Interviewer: The target is a GNAT family N-acetyltransferase from Vagococcus carniphilus.

Target sequence: MITTLPIEEKNNFHLVVIVEGEVVGTLMLSRTNQTTMRIEQVAISKKVQGQGLGVTLIEYAEEFSSELGFQYIFLTGRESAWSFYEKLGYQGNDVVEMNGTIRIKEFNKIIRVKEMETNG

Starting nanobody, numbered sequentially: QVQLQESGGGLVQAGGSLRLSCAASGTSLSPDRAGWYRQAPGKERELVASIFREGRINYADSVKGRFTISRDNAKNTVYLQMNSLKPEDTAVYYCAVFIPVSRTVFVIELYWGQGTQVTVSS

Modelled complex:
């Protein structure tokens, strides 16, 4: 009986970024299905905000997901982050929801596009 | 101790070219990703170009067709060739590398260089 899952069978992945021995950024990736990954719980230390680490963290998550064969990323963005995700190429849906008093949207991005056709 | 040393910055006229180098020293490096970022005064640091271990490359839209990132693994060095430079390219350019901790897939150490100034005069 297998007690440890291979990476391709895992459903959750945590990304931790360390600078000078200190954790400065984190997020969680959760597998929705074989083609779709969800980014959750994005956090960047205030000490390093304004240094592009948010962009870097999301880009690394995207490349990791693409390397594993995922084609799509979804996430829920609070209103304060909508512009950030839009600048990274995420598309928000038309439905605005509430999480307590905070407005949120679902966002998605295609991170890997199969070639449509190789014309000989 | 991992250290990144940028070089190749300077003053150049618009339309000119510069080549930035980022030499890594310390232990043997096998970065999962390396890249060049830039920061103009009063602005956030932004990605310019990145290159992954398997060779995939991304560029910011503002530099596509003008800048080329490359890597020489034997010299443990990442390069940024910058052609057709414009005054808006003026910034401090930073090298960055992402080193995975060998036993944890998702623990990444990020290292920055000290920065090299690029100034493009009109």
């Amino acid at each position: 009986m297998i007690t440890t899952l291979p990476i391709e069978e895992k459903n959750n992945f945590h990304l931790v970024v360390i600078v000078e021995g200190e954790v400065v950024g984190t997020l969680m990736l959760s597998r929705t299905n074989q083609t779709t990954m969800r980014i959750e719980q994005v956090a960047i230390s205030k000490k390093v905000q304004g240094q592009g680490l948010g962009v870097t963290l999301i880009e690394y998550a995207e490349e990791f997901s693409s390397e594993l064969g995922f084609q799509y990323i979804f996430l829920t963005g609070r209103e304060s982050a909508w512009s950030f995700y839009e600048k990274l190429g995420y598309q928000g849906n038309d439905v605005v929801e509430m999480n307590g008093t905070i407005r949120i949207k679902e966002f998605n991005k295609i991170i890997r596009v199969k070639e449509m056709e190789t014309n000989g | 101790q991992v250290q990144l040393q940028e070089s190749g910055g300077g003053l150049v006229q618009a339309g000119g070219s510069l080549r930035l180098s980022c030499a890594a020293s310390g232990t043997s490096l096998s970065p999962d990703r390396a890249g060049w970022y830039r920061q103009a005064p009063g602005k956030e640091r932004e990605l310019v170009a990145s290159i992954f271990r398997e060779g995939r490359i991304n560029y910011a839209d503002s530099v596509k067709g003008r800048f080329t990132i490359s890597r020489d693994n034997a010299k443990n060095t990442v390069y940024l060739q910058m052609n057709s430079l414009k005054p808006e390219d003026t910034a401090v350019y930073y090298c960055a590398v992402f080193i995975p901790v060998s036993r944890t897939v998702f623990v990444i150490e990020l290292y920055w260089g000290q920065g090299t100034q690029v100034t493009v005069s009109s």

Designer: All structures and binding effects here are computed rather than measured, and may be mistaken.

Interviewer: Round one swaps D32L in the binder's CDR1 and I108N in CDR3. Asp32 hydrogen-bonds to target Tyr60; Ile108 rests against that ring and pairs its backbone with target Val16 and Ile18. What happens?

Designer: The calculation disfavors the pair, so the start remains the running best. No reliable pose emerges. Losing both a polar and a hydrophobic partner for Tyr60 may explain it.

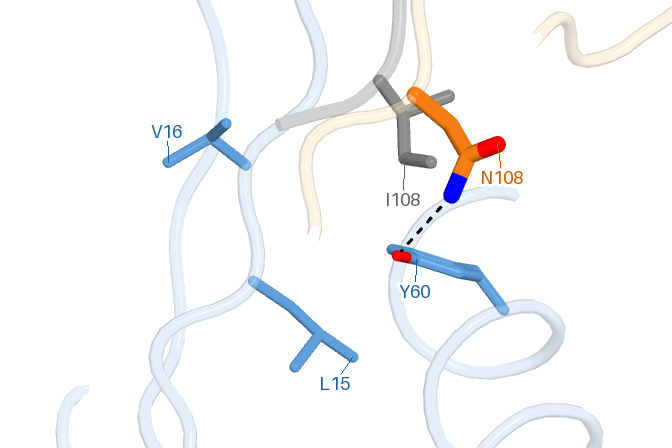
I108N near target Leu15, Val16 and Tyr60, with the old side chain gray, the new orange and target residues blue. Only one of the repeated predictions is pictured each time, with dashes for its possible hydrogen bonds; the text goes by what most predictions agree on, which may be fewer bonds.

Interviewer: Round two tries S30R, V105L and I108L. Of the old residues, only Ile108 makes steady contact.

Designer: These are predicted to strengthen binding greatly, and become the running best. Leu108 keeps the same contacts, Leu105 grazes target His14, and Arg30 stays clear. Target Glu63 gains binder Arg33 and Ser50 as partners but loses its salt bridge to Arg56. That rearrangement may help, though no single swap can be credited.

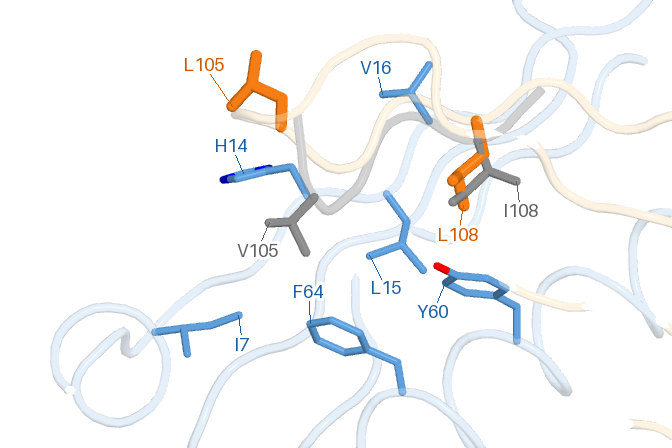
I108L and V105L near target His14, Leu15, Val16 and Tyr60.

Interviewer: What about R53D and R56E in CDR2? Arg53 touches target Phe64 and forms a salt bridge with Glu67; Arg56 lies against target Ser66, near Arg112.

Designer: Predicted binding weakens sharply, and the pose becomes uncertain. Two new negative charges facing an acidic helix probably outweigh any relief near Arg112.

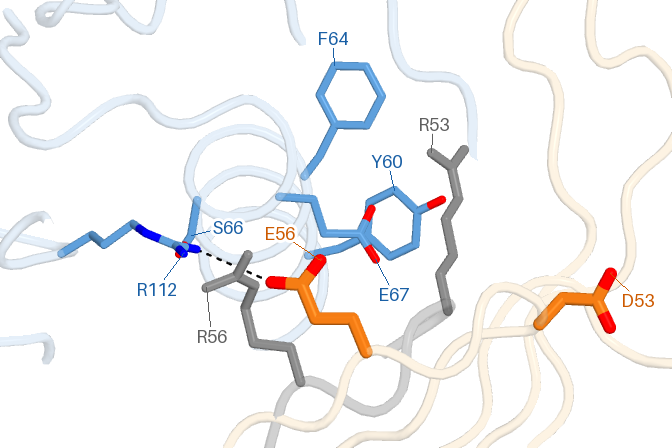
R53D and R56E near target Phe64, Ser66, Glu67 and Arg112.

Interviewer: Round four brings L108F and L110N. Both leucines pair their backbones with the target strand at Ile18, and Leu108 also meets target Val16 and Tyr60.

Designer: The calculation strongly disfavors them and finds no dependable pose. Phenylalanine may fit poorly beside Tyr60, or asparagine may be too polar for these hydrophobic surroundings.

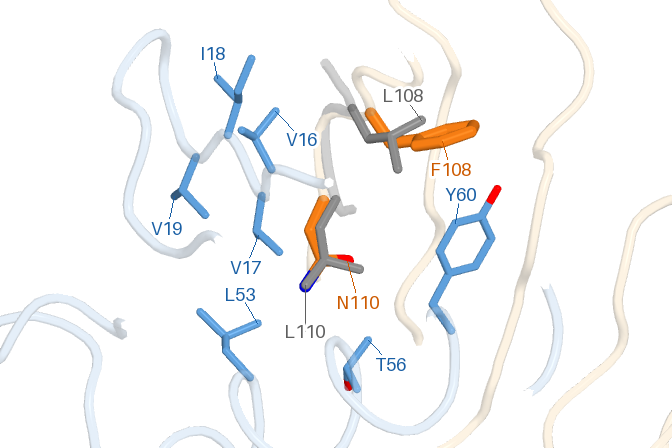
L108F and L110N near target Val17, Ile18, Val19 and Tyr60.

Interviewer: And S50K with N58S in CDR2? Ser50 hydrogen-bonds to target Glu63, which Asn58 only brushes.

Designer: They are predicted to weaken binding greatly. Lys50 forms a salt bridge with Glu63, but Ser58 makes no lasting contact, and binder Asp32 and Arg33 lose their bonds to target Tyr60 and Glu59. The long lysine may displace its neighbors.

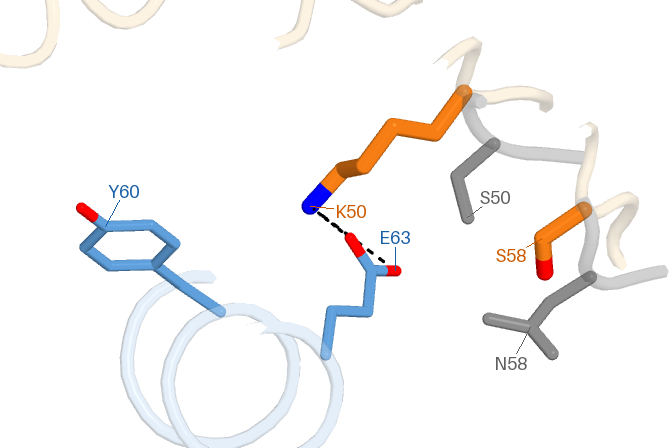
S50K and N58S near target Tyr60 and Glu63.

Interviewer: Round six pairs R53I with L110F, at target Glu67's salt-bridge partner and the leucine paired with target Ile18.

Designer: This is heavily disfavored by the calculation, with no trustworthy pose. The lost charge or the bulkier ring could be responsible.

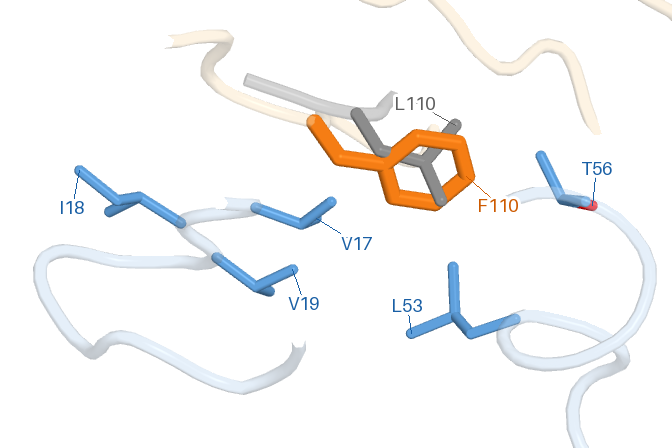
L110F near target Val17, Val19, Leu53 and Thr56.

Interviewer: Next come R33Y, R53S and F106P. The arginines bridge to target Glu59, Glu63 and Glu67. In CDR3, Phe106 contacts target Ile7, Phe13, Leu15 and Phe64, and bonds to Val16's backbone.

Designer: Binding is predicted to weaken. Tyr33 touches only target Thr56, and Ser53 loses contact. Pro106 keeps a backbone bond but packs against Leu15 alone. Giving up salt bridges and hydrophobic coverage together is the likely cost.

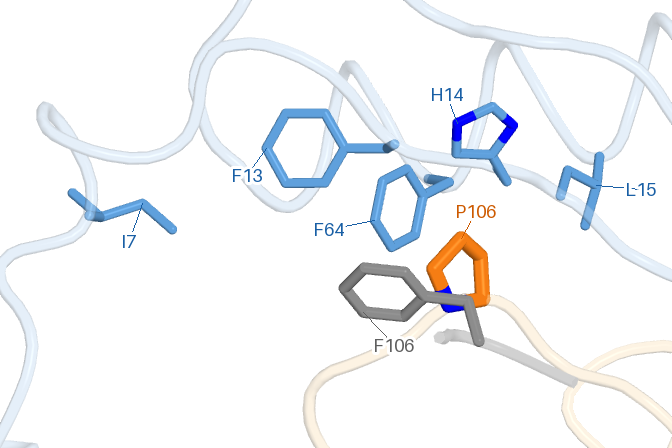
F106P near target Ile7, Phe13, Leu15 and Phe64.

Interviewer: Round eight tries E54S in CDR2 and E109D in CDR3. Glu54 sits close to target Glu67, and Glu109 leans on target Ile18.

Designer: The calculation favors them, and both join the running best. Ser54 hydrogen-bonds to target Glu63, while Asp109 just skims Ile18. Binder Ser50 switches to target Glu59, and Arg33 releases Glu63. Removing repulsion at 54 plausibly helps, though that swap isn't tested alone.

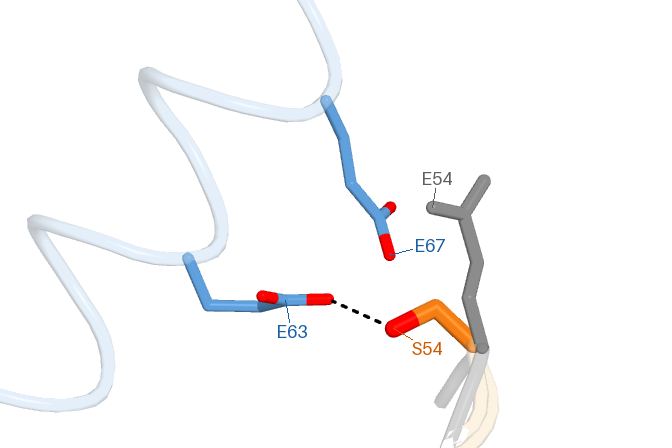
E54S near target Glu63 and Glu67, with the old binder laid onto the new pose.

Interviewer: How do F98G, F106V and D109Q fare in CDR3? Phe98 contacts target Val17, Thr56 and Tyr60; Phe106 covers target Phe13 through Leu15 and Phe64; Asp109 skims Ile18.

Designer: They are predicted to weaken binding. Gln109 bonds to Ile18's backbone and Val106 still packs, but Gly98 touches nothing steadily, and binder Arg33 and Asn58 release target Glu59. Deleting the ring at 98 probably leaves a gap.

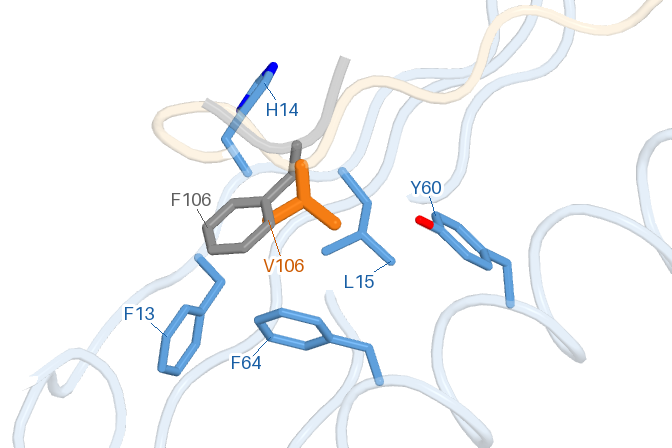
F106V near target Phe13, Leu15, Tyr60 and Phe64.

Interviewer: Round ten is S54D with L108I. Ser54 bonds to target Glu63, and Leu108 nestles against target Leu15 and Tyr60.

Designer: Predicted binding weakens markedly, leaving no convincing pose. Asp54 returns an acid to the acidic helix. Ile108 restores the starting residue, whose branching near the backbone may fit less well.

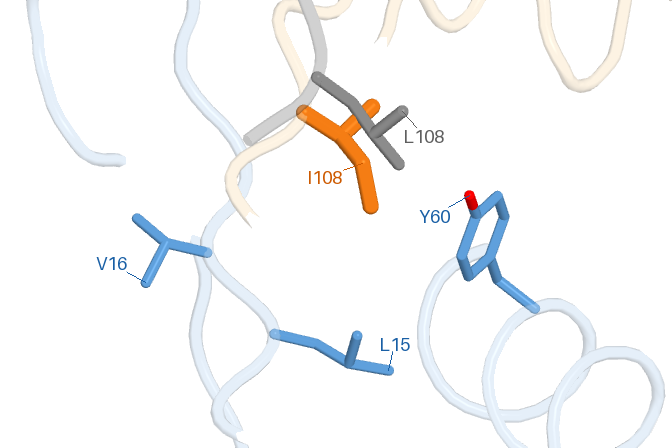
L108I near target Leu15, Val16 and Tyr60.

Interviewer: Then S50P and L105I? Ser50 bonds to target Glu59, and Leu105 grazes target His14.

Designer: The calculation strongly disfavors these. Ile105 remains peripheral, Pro50 scarcely reaches Glu59, and binder Arg33 loses its salt bridge there. Proline lacks serine's hydroxyl and may distort the binder's strand.

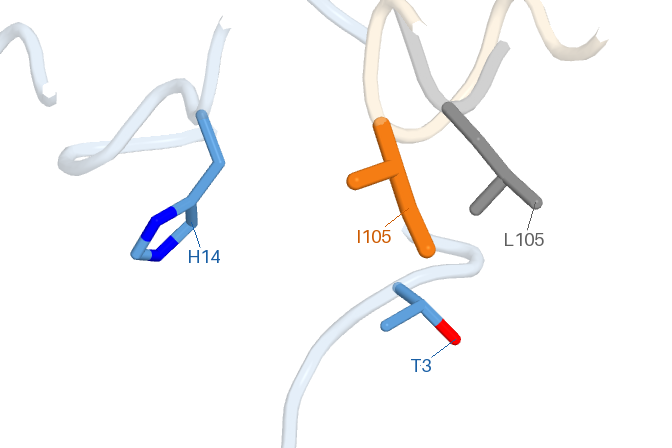
L105I near target Thr3 and His14.

Interviewer: Round twelve swaps F52N and N58Y in CDR2. Phe52 lies across target Glu59, Tyr60 and Glu63, while Asn58 hydrogen-bonds to Glu59.

Designer: The pair is disfavored by the calculation. Asn52 bonds to Glu63 and Tyr58 contacts target Val55 and Glu59, but binder Phe52 and Phe98 no longer cover Tyr60. The new contacts apparently cannot replace that packing and Asn58's bond.

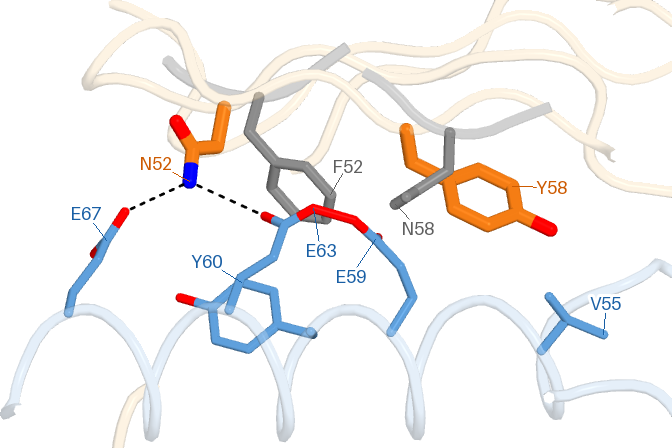
F52N and N58Y near target Val55, Glu59, Tyr60 and Glu63.

Interviewer: What of L29Q and F106L? Leu29, in CDR1, has no stable contact; Phe106 touches target Phe13, His14, Leu15 and Phe64.

Designer: Together they are predicted to strengthen binding, giving a new running best. Gln29 stays off the target, and Leu106 keeps the backbone bond and all that packing except Phe13. The contacts don't explain the gain.

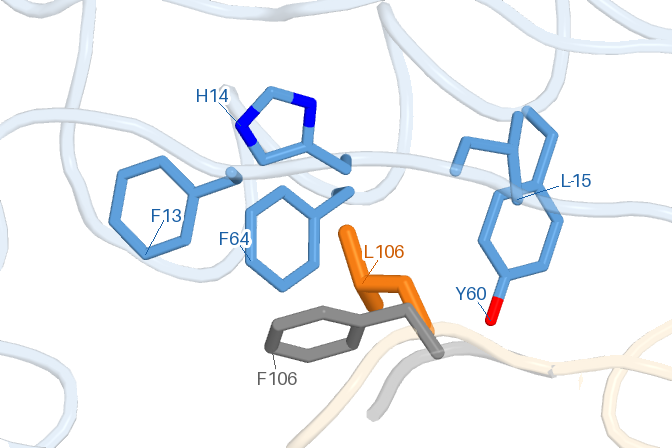
F106L near target Phe13, His14, Leu15 and Phe64.

Interviewer: Round fourteen combines F98M, T104I and L106F. Phe98 meets target Val17, Thr56 and Tyr60, Thr104 brushes target Lys10, and Leu106 meets target His14, Leu15 and Phe64.

Designer: Predicted binding is essentially unchanged, so the running best stands. Met98 keeps the same partners, Ile104 remains marginal, and Phe106 reaches target Ile7 and Phe13. Positions 98 and 106 seem to accept more than one sizable hydrophobic residue.

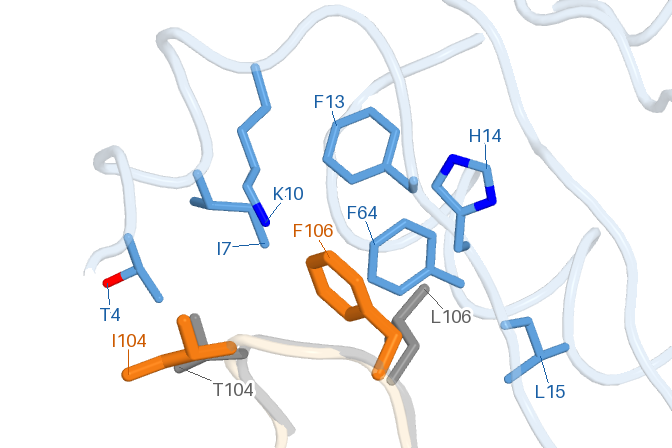
L106F and T104I near target Ile7, Lys10, Phe13, Leu15 and Phe64.

Interviewer: And R33I with L105F? Arg33 touches target Thr56 and bridges to Glu59; Leu105 grazes target His14.

Designer: The calculation disfavors them. Ile33 packs against target Thr56 and Tyr60, while Phe105 only skims target Ile2 and His14. As with tyrosine at 33, packing seems a poor substitute for the salt bridge.

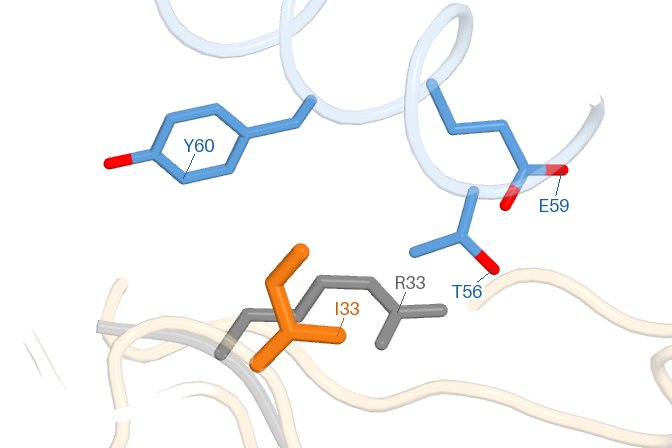
R33I near target Thr56, Glu59 and Tyr60.

Interviewer: Round sixteen makes S50D and F52D, replacing the serine bonded to target Glu59 and the ring spanning target Glu59, Tyr60 and Glu63.

Designer: Binding is predicted to weaken severely. Asp50 makes no steady contact, Asp52 sits near both glutamates, and framework Arg45 loses its backbone bonds to target Gly50 and Gly52. Repulsion probably shifts the binder.

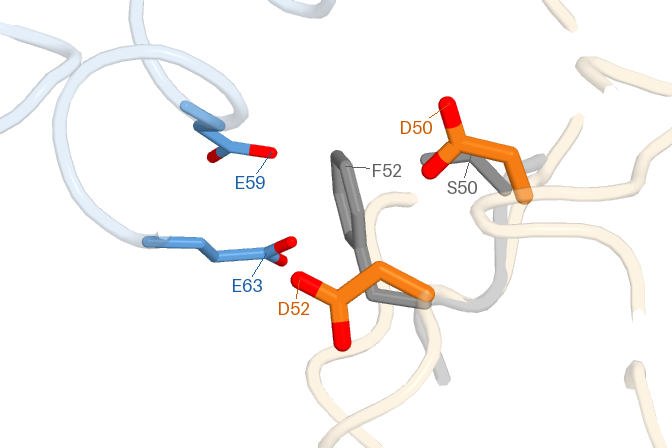
S50D and F52D near target Glu59 and Glu63, with the old binder laid onto the new pose.

Interviewer: What about S50G and L108W? Ser50 holds target Glu59, and Leu108 packs against target Leu15 and Tyr60.

Designer: They are strongly disfavored by the calculation. Trp108 keeps leucine's partners and backbone bonds, while Gly50 loses contact. The missing hydroxyl may matter, or tryptophan may crowd the site.

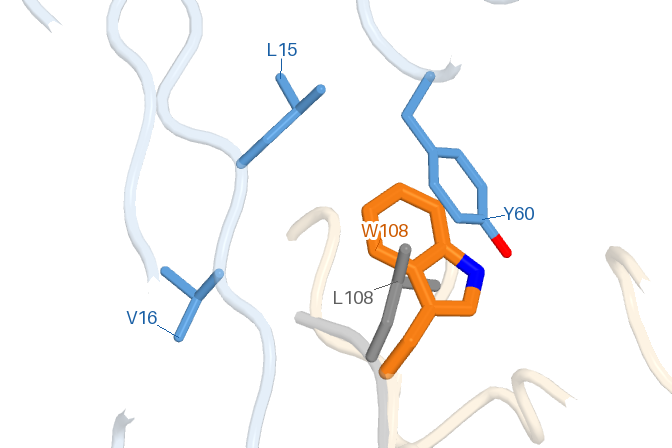
L108W near target Leu15, Val16 and Tyr60.

Interviewer: Which design is best overall?

Designer: Round thirteen's, carrying L29Q, S30R, E54S, V105L, F106L, I108L and E109D. It is predicted to bind far more strongly than the start, with a confidently modelled interface.

Final sequence: QVQLQESGGGLVQAGGSLRLSCAASGTSQRPDRAGWYRQAPGKERELVASIFRSGRINYADSVKGRFTISRDNAKNTVYLQMNSLKPEDTAVYYCAVFIPVSRTLLVLDLYWGQGTQVTVSS

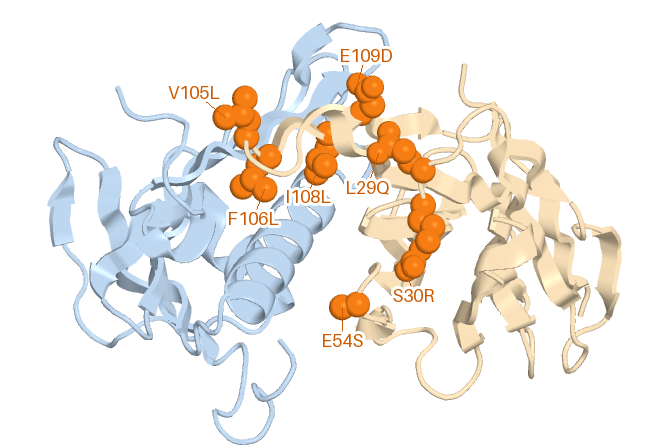
The final complex, target pale blue and binder pale orange, with side chains changed from the start as orange spheres.

Interviewer: So what does this target want?

Designer: The predictions favor a CDR3 that pairs its backbone with target Val16 and Ile18, using leucine at binder positions 108 and 110 and leucine or phenylalanine at 106. Position 98 suits phenylalanine or methionine, and Phe52 helps cover target Tyr60.

Along the acidic helix, they favor binder Arg33, Ser50 and Asn58 for target Glu59, and Ser54 and Arg56 for target Glu63, with Arg53 retained. Binder Asp32 and Tyr37 add hydrogen bonds to target Tyr60 and Thr56, while Arg45 holds the target's Gly50 to Gly52 loop.

They disfavor new acids in CDR2, replacing Ser50, stripping the side chain at 98, and aromatic or polar residues at 108 and 110. Since the swaps always come in groups, each single-position preference remains an inference.